# Recognizing a strand edge on an invasion associated locus B protein

A β-strand edge poses a double chemical problem: its backbone offers hydrogen bonds in a fixed geometry, and any partner that takes them up must also accommodate the surrounding side chains. Here the edge belongs to an invasion associated locus B family protein from Alphaproteobacteria, and the partner is a 65-residue minibinder. All structures and binding effects described here are computed, and none is measured.

Target sequence: MIRTLSLLIFATLAAPAVANASDAVGTTDQSGDWTVRCVTRAGLPPCEIVQAVKRNDIDQNVLQFSLSYAGTADRYAVQFMLPLGLFVQGEALVRLDDKTNLGGYVFTRCEPQGCFIDRLVSRADLNPFFAAKKGIVAARETNGGTLVAPISFEGFGGAFKTMVAKNEAWAKTQTSKK

Starting binder: MKIAVVKTRAPDNDDSIFKTVAKVTKRLAKNPKYPGVQFIFLVSPTDEELEDDDIEYEVSDVSDN

Predicted structure:
């Protein structure tokens, strides 16, 4: 009775037949005052950076400032969410370091959670944010007053870098699927 | 994280509003009652120009976790 042992050294690493496209999805990271948050987005890179001020007695944001991909490598969406009760027929003021005013921030809609300002920007349009230490967003109230909410840029650069790295890693898994 | 709303008054122009917000923020940052508190300002218009020491403000109760 002869047993023939054939030693087949076969380094067939099957490429992962399906990389899990959601590897970044569900993750969070913190960079100073900024959170990197990754959620399923239909066909878009999943990660965004966000700064939010919440009321602890209810699960509601009073201010949200976020930056996400707008579907291209050089296109980003900047969003503010501010409380209801604002006069929305004008620009909100975004002011950096007590001196630099940014234009083009207009209200786009109000929903039950707040009023939104959305602006599509290029990477170059973000340069003032990378240079800033602090800022404010200001809007008129319907009662004739002014709401002024603070913005911190502490950790903005680190959060942005992490967002880009995670979205790039995610994009590679999407290419592998196709 | 702790939040509060600050009500104050300033002349109805951007420079006066932001100057007042900056001054009150500086005072609140030194106040031991409000450690680590973020402030959202509601600024009502006034015709009076107030001296720095005469700026009045009201802080809401501080929300906490």
């Amino acid at each position: 009775m002869i047993r023939t042992l054939s030693l087949l050294i076969f380094a067939t690493l099957a490429a992962p037949a399906v990389a899990n496209a959601s590897d970044a999805v569900g993750t969070t990271d913190q960079s100073g005052d900024w959170t990197v948050r990754c959620v399923t987005r239909a066909g878009l890179p999943p990660c965004e950076i966000v700064q939010a001020v919440k009321r602890n007695d209810i699960d509601q944001n009073v201010l949200q400032f976020s930056l996400s991909y707008a579907g291209t490598a050089d296109r980003y969406a900047v969003q503010f969410m501010l409380p209801l009760g604002l006069f929305v027929q004008g620009e909100a003021l975004v002011r950096l370091d007590d001196k630099t005013n940014l234009g083009g921030y207009v209200f786009t809609r109000c929903e039950p959670q707040g009023c939104f300002i959305d602006r599509l920007v290029s990477r170059a349009d973000l340069n003032p944010f990378f240079a800033a230490k602090k800022g404010i967003v200001a809007a008129r109230e319907t009662n004739g007053g002014t709401l002024v909410a603070p913005i911190s840029f502490e950790g903005f650069g680190g959060a942005f870098k992490t967002m880009v790295a995670k979205n790039e890693a995610w994009a590679k898994t999407q290419t592998s699927k196709k | 994280m702790k939040i509060a709303v600050v009500k104050t008054r300033a002349p109805d122009n951007d420079d006066s509003i932001f100057k007042t917000v900056a001054k009150v923020t500086k005072r609140l940052a030194k106040n031991p009652k409000y450690p680590g508190v973020q402030f959202i300002f509601l600024v009502s218009p006034t015709d009076e120009e107030l001296e720095d020491d005469d700026i009045e403000y009201e802080v809401s109760d501080v929300s906490d976790n």

In the starting model, the binder's second strand pairs with the target through backbone hydrogen bonds from F41 to target V148 and from V43 to target T146. On the binder's first helix, F18 rests against target L93, R95, I136, A138 and V148. Each variant is compared with the parent sequence, the best design up to that point.

## The paired strand and the acidic loop

The bottom line on I40W with V43G is far poorer predicted binding. Binder I40 had lain against target V62 and L147, and V43 had bonded to target T146, but the variant has no reliable placement. Tryptophan may be too bulky, or glycine too flexible for the strand.

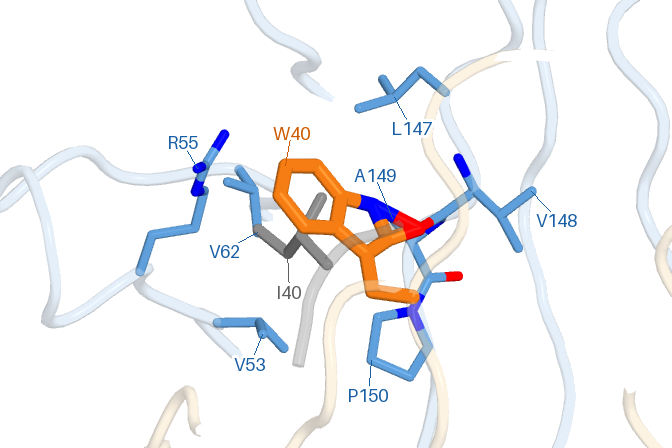
I40W beside target V62 and L147 to P150, with the old side chain gray, the new one orange and target residues blue. Dashes in these pictures mark polar contacts in a single prediction; the discussion ignores those that don't recur across predictions.

What K2L with L42K produces is essentially unaltered binding in the model. Binder position 2 makes no lasting contact either way, while position 42 trades packing on target L147 for a salt bridge with target E141. Binder D14 and D15 gain contacts with target L93 and R95 respectively, and binder I3 leaves target V53. Gains and losses may cancel, and neither change is kept.

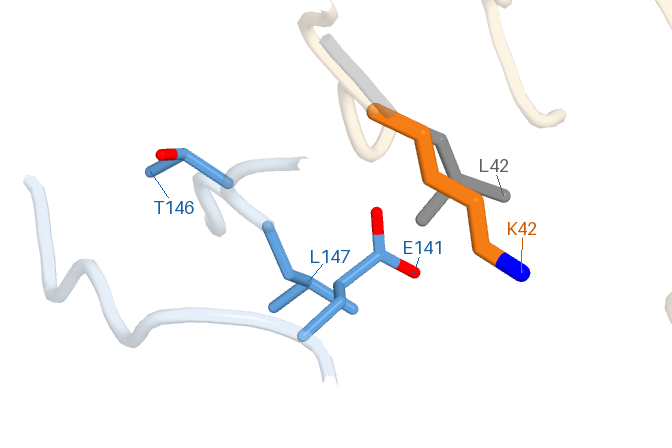
L42K with target E141, T146 and L147.

The likely effect of D12S with N13D is that modelled binding gets stronger. Binder position 12 exchanges its salt bridge with target R140 for a hydrogen bond from its backbone, position 13 still has no stable partner, and binder M1 now meets target Q51. These contacts do not clearly explain the gain. Both changes enter the parent sequence.

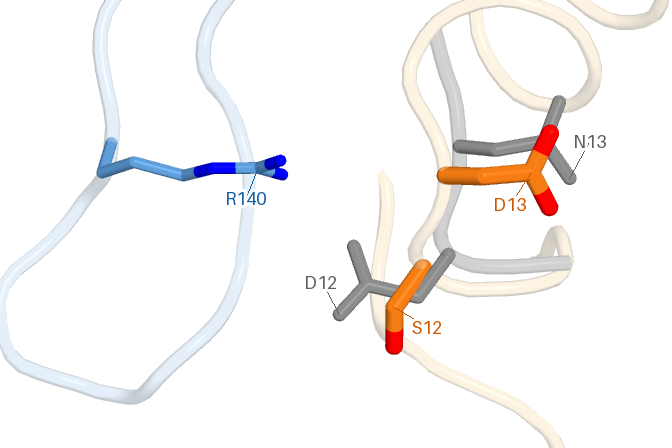
D12S and N13D with target R140.

## The nonpolar patch around target L147

Predicted affinity for the I40A variant goes down sharply. In the parent sequence, binder I40 touches target L63 and L147, whereas the variant yields no dependable bound structure. A lone methyl group probably cannot span this nonpolar patch.

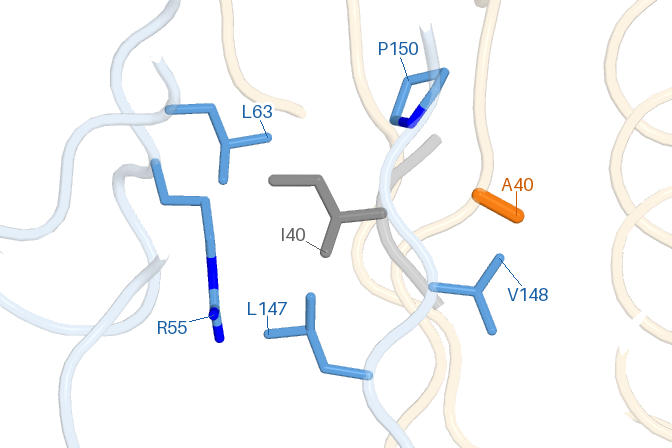
I40A laid onto the parent's pose, with target L63, L147 and V148.

Introduced into this binder, I40L is a predicted improvement for binding. Leucine keeps the contacts with target L63 and L147 and adds target A149, while binder I3 reaches target P150. Leucine and isoleucine are the same size, so the advantage plausibly comes from shape, with the branch one carbon farther from the backbone. L40 is carried forward.

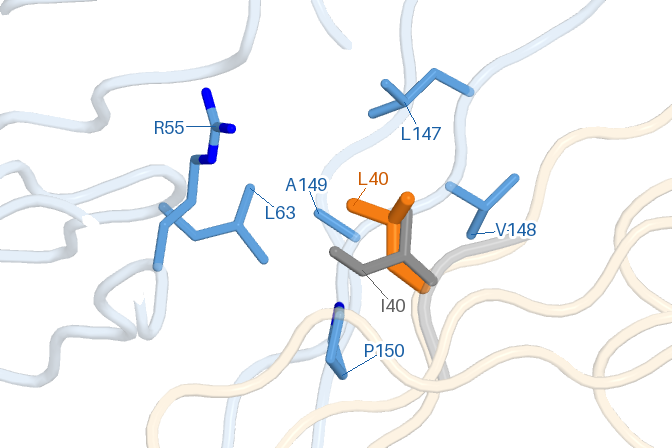
I40L with target L63, L147 and A149.

## The chain ends and the strand edge

The M1Y, I17Y and S63T mutations together severely compromise computed affinity for the target. Binder Y1 retains target D33 and Q51, adding a hydrogen bond to the latter and contact with target V53. Binder Y17 extends from target T146 to V148, and position 63, previously in glancing contact, bonds through its backbone to target N56. However, binder F18 loses target A138. A larger neighbor may unseat F18, although no change is isolated.

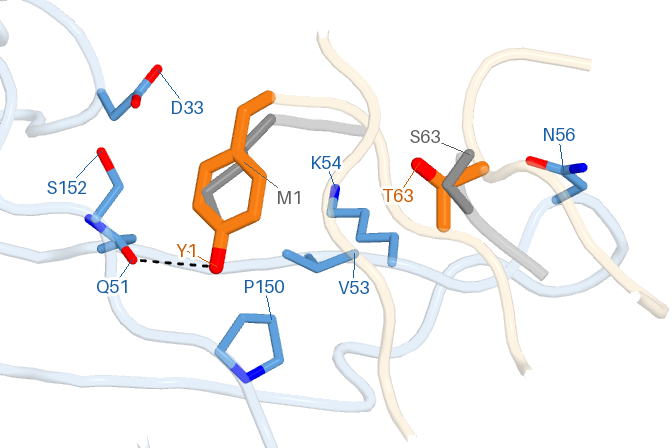
M1Y and S63T with target D33, Q51, V53 and N56.

For F41L with L42M, the bottom line is poorer predicted binding. Binder position 41 keeps its backbone bond to target V148, but M42 only grazes target E141 and T146, where leucine had rested on target L147. Either the lost packing or the lost aromatic ring could be responsible.

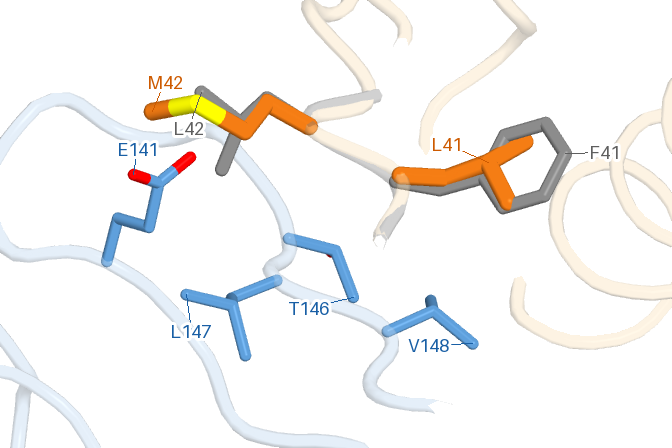
F41L and L42M with target E141, T146, L147 and V148.

What F41N with D64S produces is much weaker modelled binding. Binder F41 had paired with target V148, and D64 had merely brushed target K54 and N56; the variant finds no convincing position. Asparagine, polar and a poor strand former, is the likelier cause.

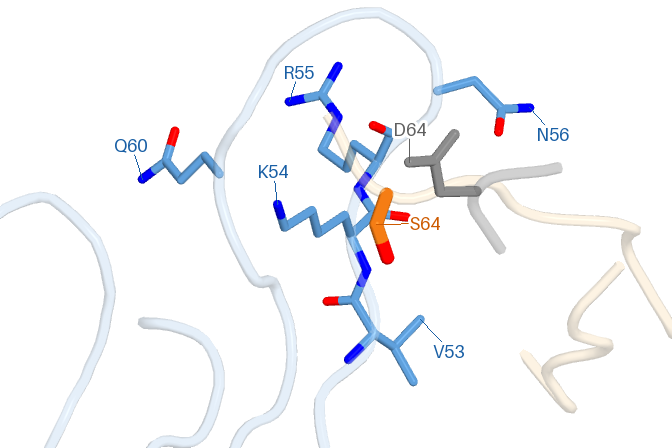
D64S laid onto the parent's pose, with target K54, R55 and N56.

The expected effect of F41V with S63L is that binding gets weaker. The backbone bond to target V148 survives, binder L63 turns a marginal contact into packing on target V53, K54, R55 and V62, and binder P45 meets target G145. Yet binder L40 loses target L63. Valine favors strands, so the result hints that position 41 needs more than a suitable backbone.

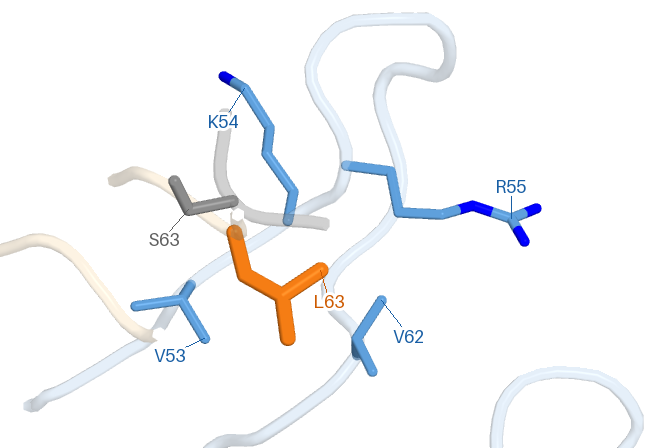
S63L with target V53, K54, R55 and V62.

Predicted affinity for the variant carrying V43Q and D64N falls steeply. Binder V43 had bonded to target T146, with D64 only skimming target K54 and N56, and now no trustworthy complex emerges. Glutamine can make the same backbone bond, so the loss may reflect valine's role in keeping the strand extended.

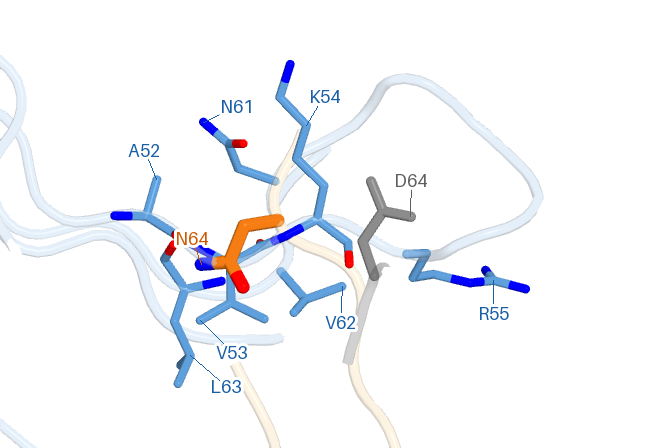
D64N laid onto the parent's pose, with target V53, K54, R55 and V62.

Introduced together, A22I and L40P are a major setback for computed binding. Binder A22 had scarcely reached target D98, whereas L40 had covered target L63, L147 and A149. The variant cannot be placed with confidence. Proline lacks an amide hydrogen and may distort the strand, though isoleucine could also crowd the helix.

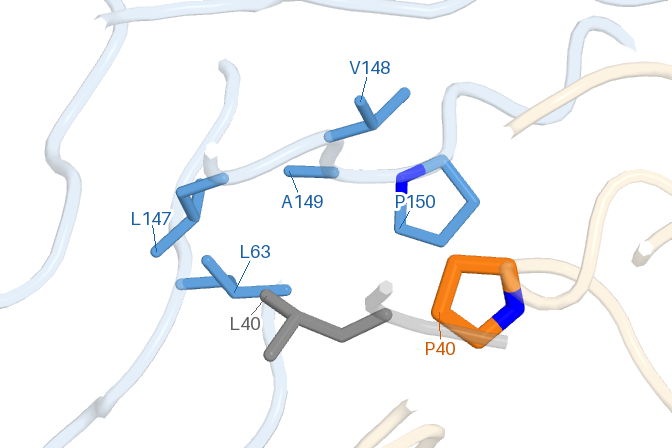
L40P laid onto the parent's pose, with target L63, L147 and A149.

The F41L and V43H mutations are predicted to compromise affinity heavily. They alter both binder residues that pair with target V148 and T146, and the model settles on no clear arrangement. The original side chains presumably help hold those backbone groups in place. The parent sequence remains the one established with I40L.

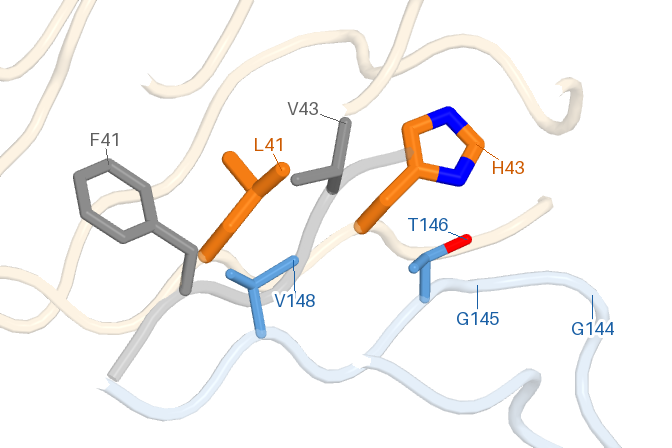
F41L and V43H with target G144, G145, T146 and V148.

## The helix and the flanks of the strand

The bottom line on S12D, A29E and Q38K is improved predicted binding. Binder D12 regains its salt bridge with target R140 in place of the backbone bond. Binder K38 lies on target P150 as glutamine did, and helix position 29 has no persistent contact before or after. The salt bridge may help, but an earlier variant improved while losing it, so credit cannot be assigned. All three changes are kept.

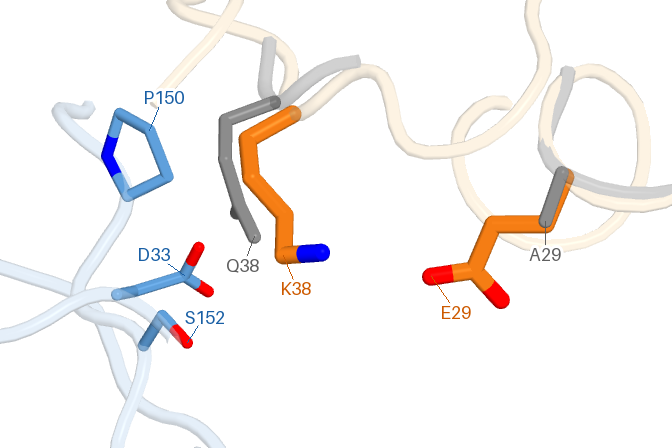
Q38K and A29E with target D33, P150 and S152.

What V21Y with F41L produces is far weaker binding in the model. Binder Y21 adds target I136 to its contact with V148, and L41 preserves the strand bond. Binder V5, P45 and S63 gain contacts with target R55, G144 and K54 respectively, but binder M1 loses target D33 and binder L40 loses target L63. Such scattered differences suggest that the whole binder shifts.

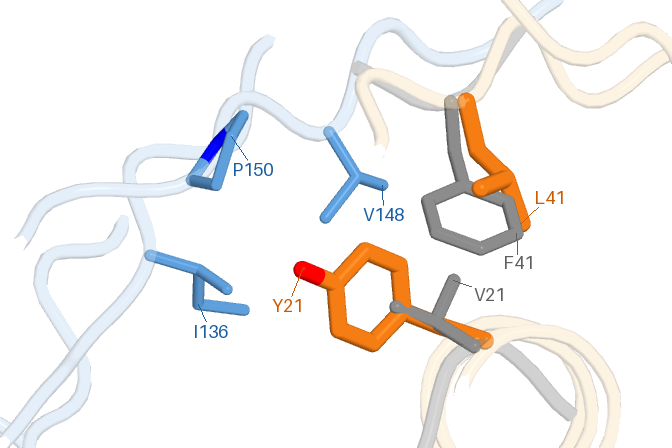
F41L and V21Y with target I136, V148 and P150.

## The tail and the center of the strand

The likely effect of S63D with N65V is that predicted binding gets stronger. Where serine hardly met target V53, binder D63 hydrogen-bonds to the backbone of target N56 and D57, despite the like charge on D57. Binder position 65 gives up a hydrogen bond to target A52, bonds through its backbone to target R55 and nestles against target V62 and P83. The binder's own V62 also meets target V62. The pair appears to anchor the tail, and both changes are kept.

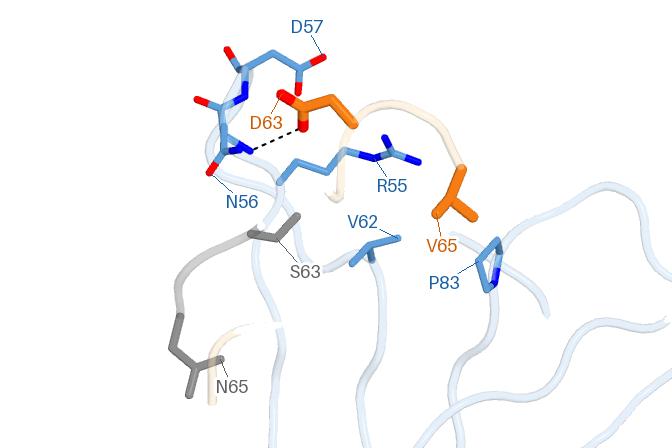
N65V and S63D, with the old binder laid onto the new pose, beside target R55, N56, D57, V62 and P83.

Predicted affinity for the F41M variant goes down greatly. Binder F41 had paired with target V148, and with methionine no credible pose is found. Because this change stands alone, it shows that the side chain matters even though the observed contact runs through the backbone. The rigid ring may brace the strand in a way that flexible methionine cannot.

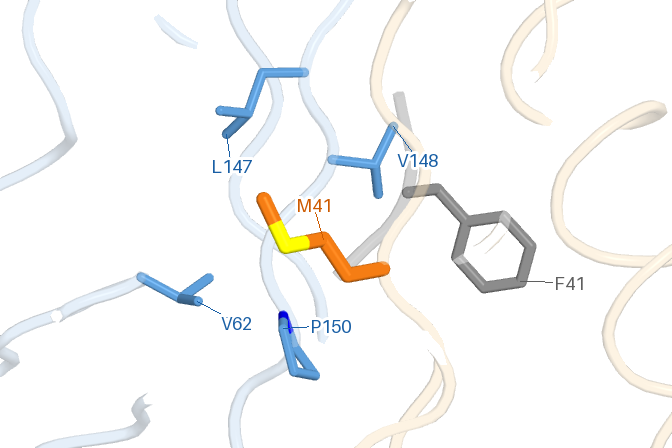
F41M with target V62, L147, V148 and P150.

## The assembled interface

The best design overall carries N13D, A29E, Q38K, I40L, S63D and N65V. It is predicted to bind far better than the starting binder, with a confidently modelled interface.

Final binder: MKIAVVKTRAPDDDDSIFKTVAKVTKRLEKNPKYPGVKFLFLVSPTDEELEDDDIEYEVSDVDDV

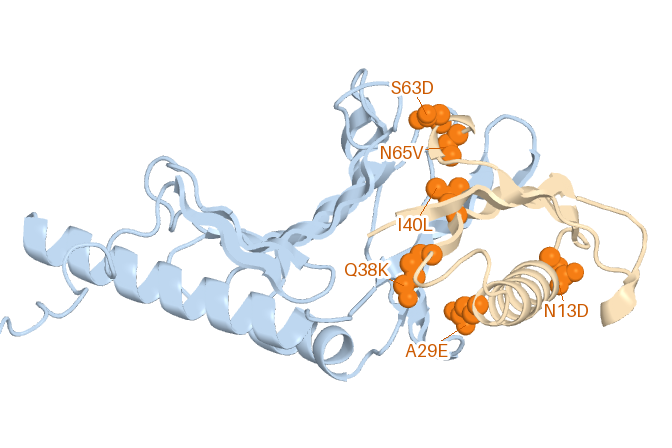
The whole final complex, with the target pale blue, the binder pale orange and side chains that differ from the start as orange spheres.

The predictions favor a binder strand paired with target T146 and V148. It carries leucine at position 40 for the nonpolar patch, phenylalanine at 41 and probably valine at 43, although that position is never changed alone. Binder position 42 appears more tolerant, accepting leucine against target L147 or lysine against target E141.

Around this strand, the favored binder keeps nonpolar I17, F18 and V21 on its helix and places acidic D12 and D14 beside target R140. Its tail combines a hydrogen-bond acceptor at 63 with a small nonpolar side chain at 65.

The predictions argue against alanine at binder position 40 and methionine at 41. Less directly, they disfavor proline or tryptophan at 40, the other replacements tried at 41 and 43, and tyrosine at 17 or 21. Added contacts at the rim are best avoided when they come at the expense of packing by binder F18 or L40.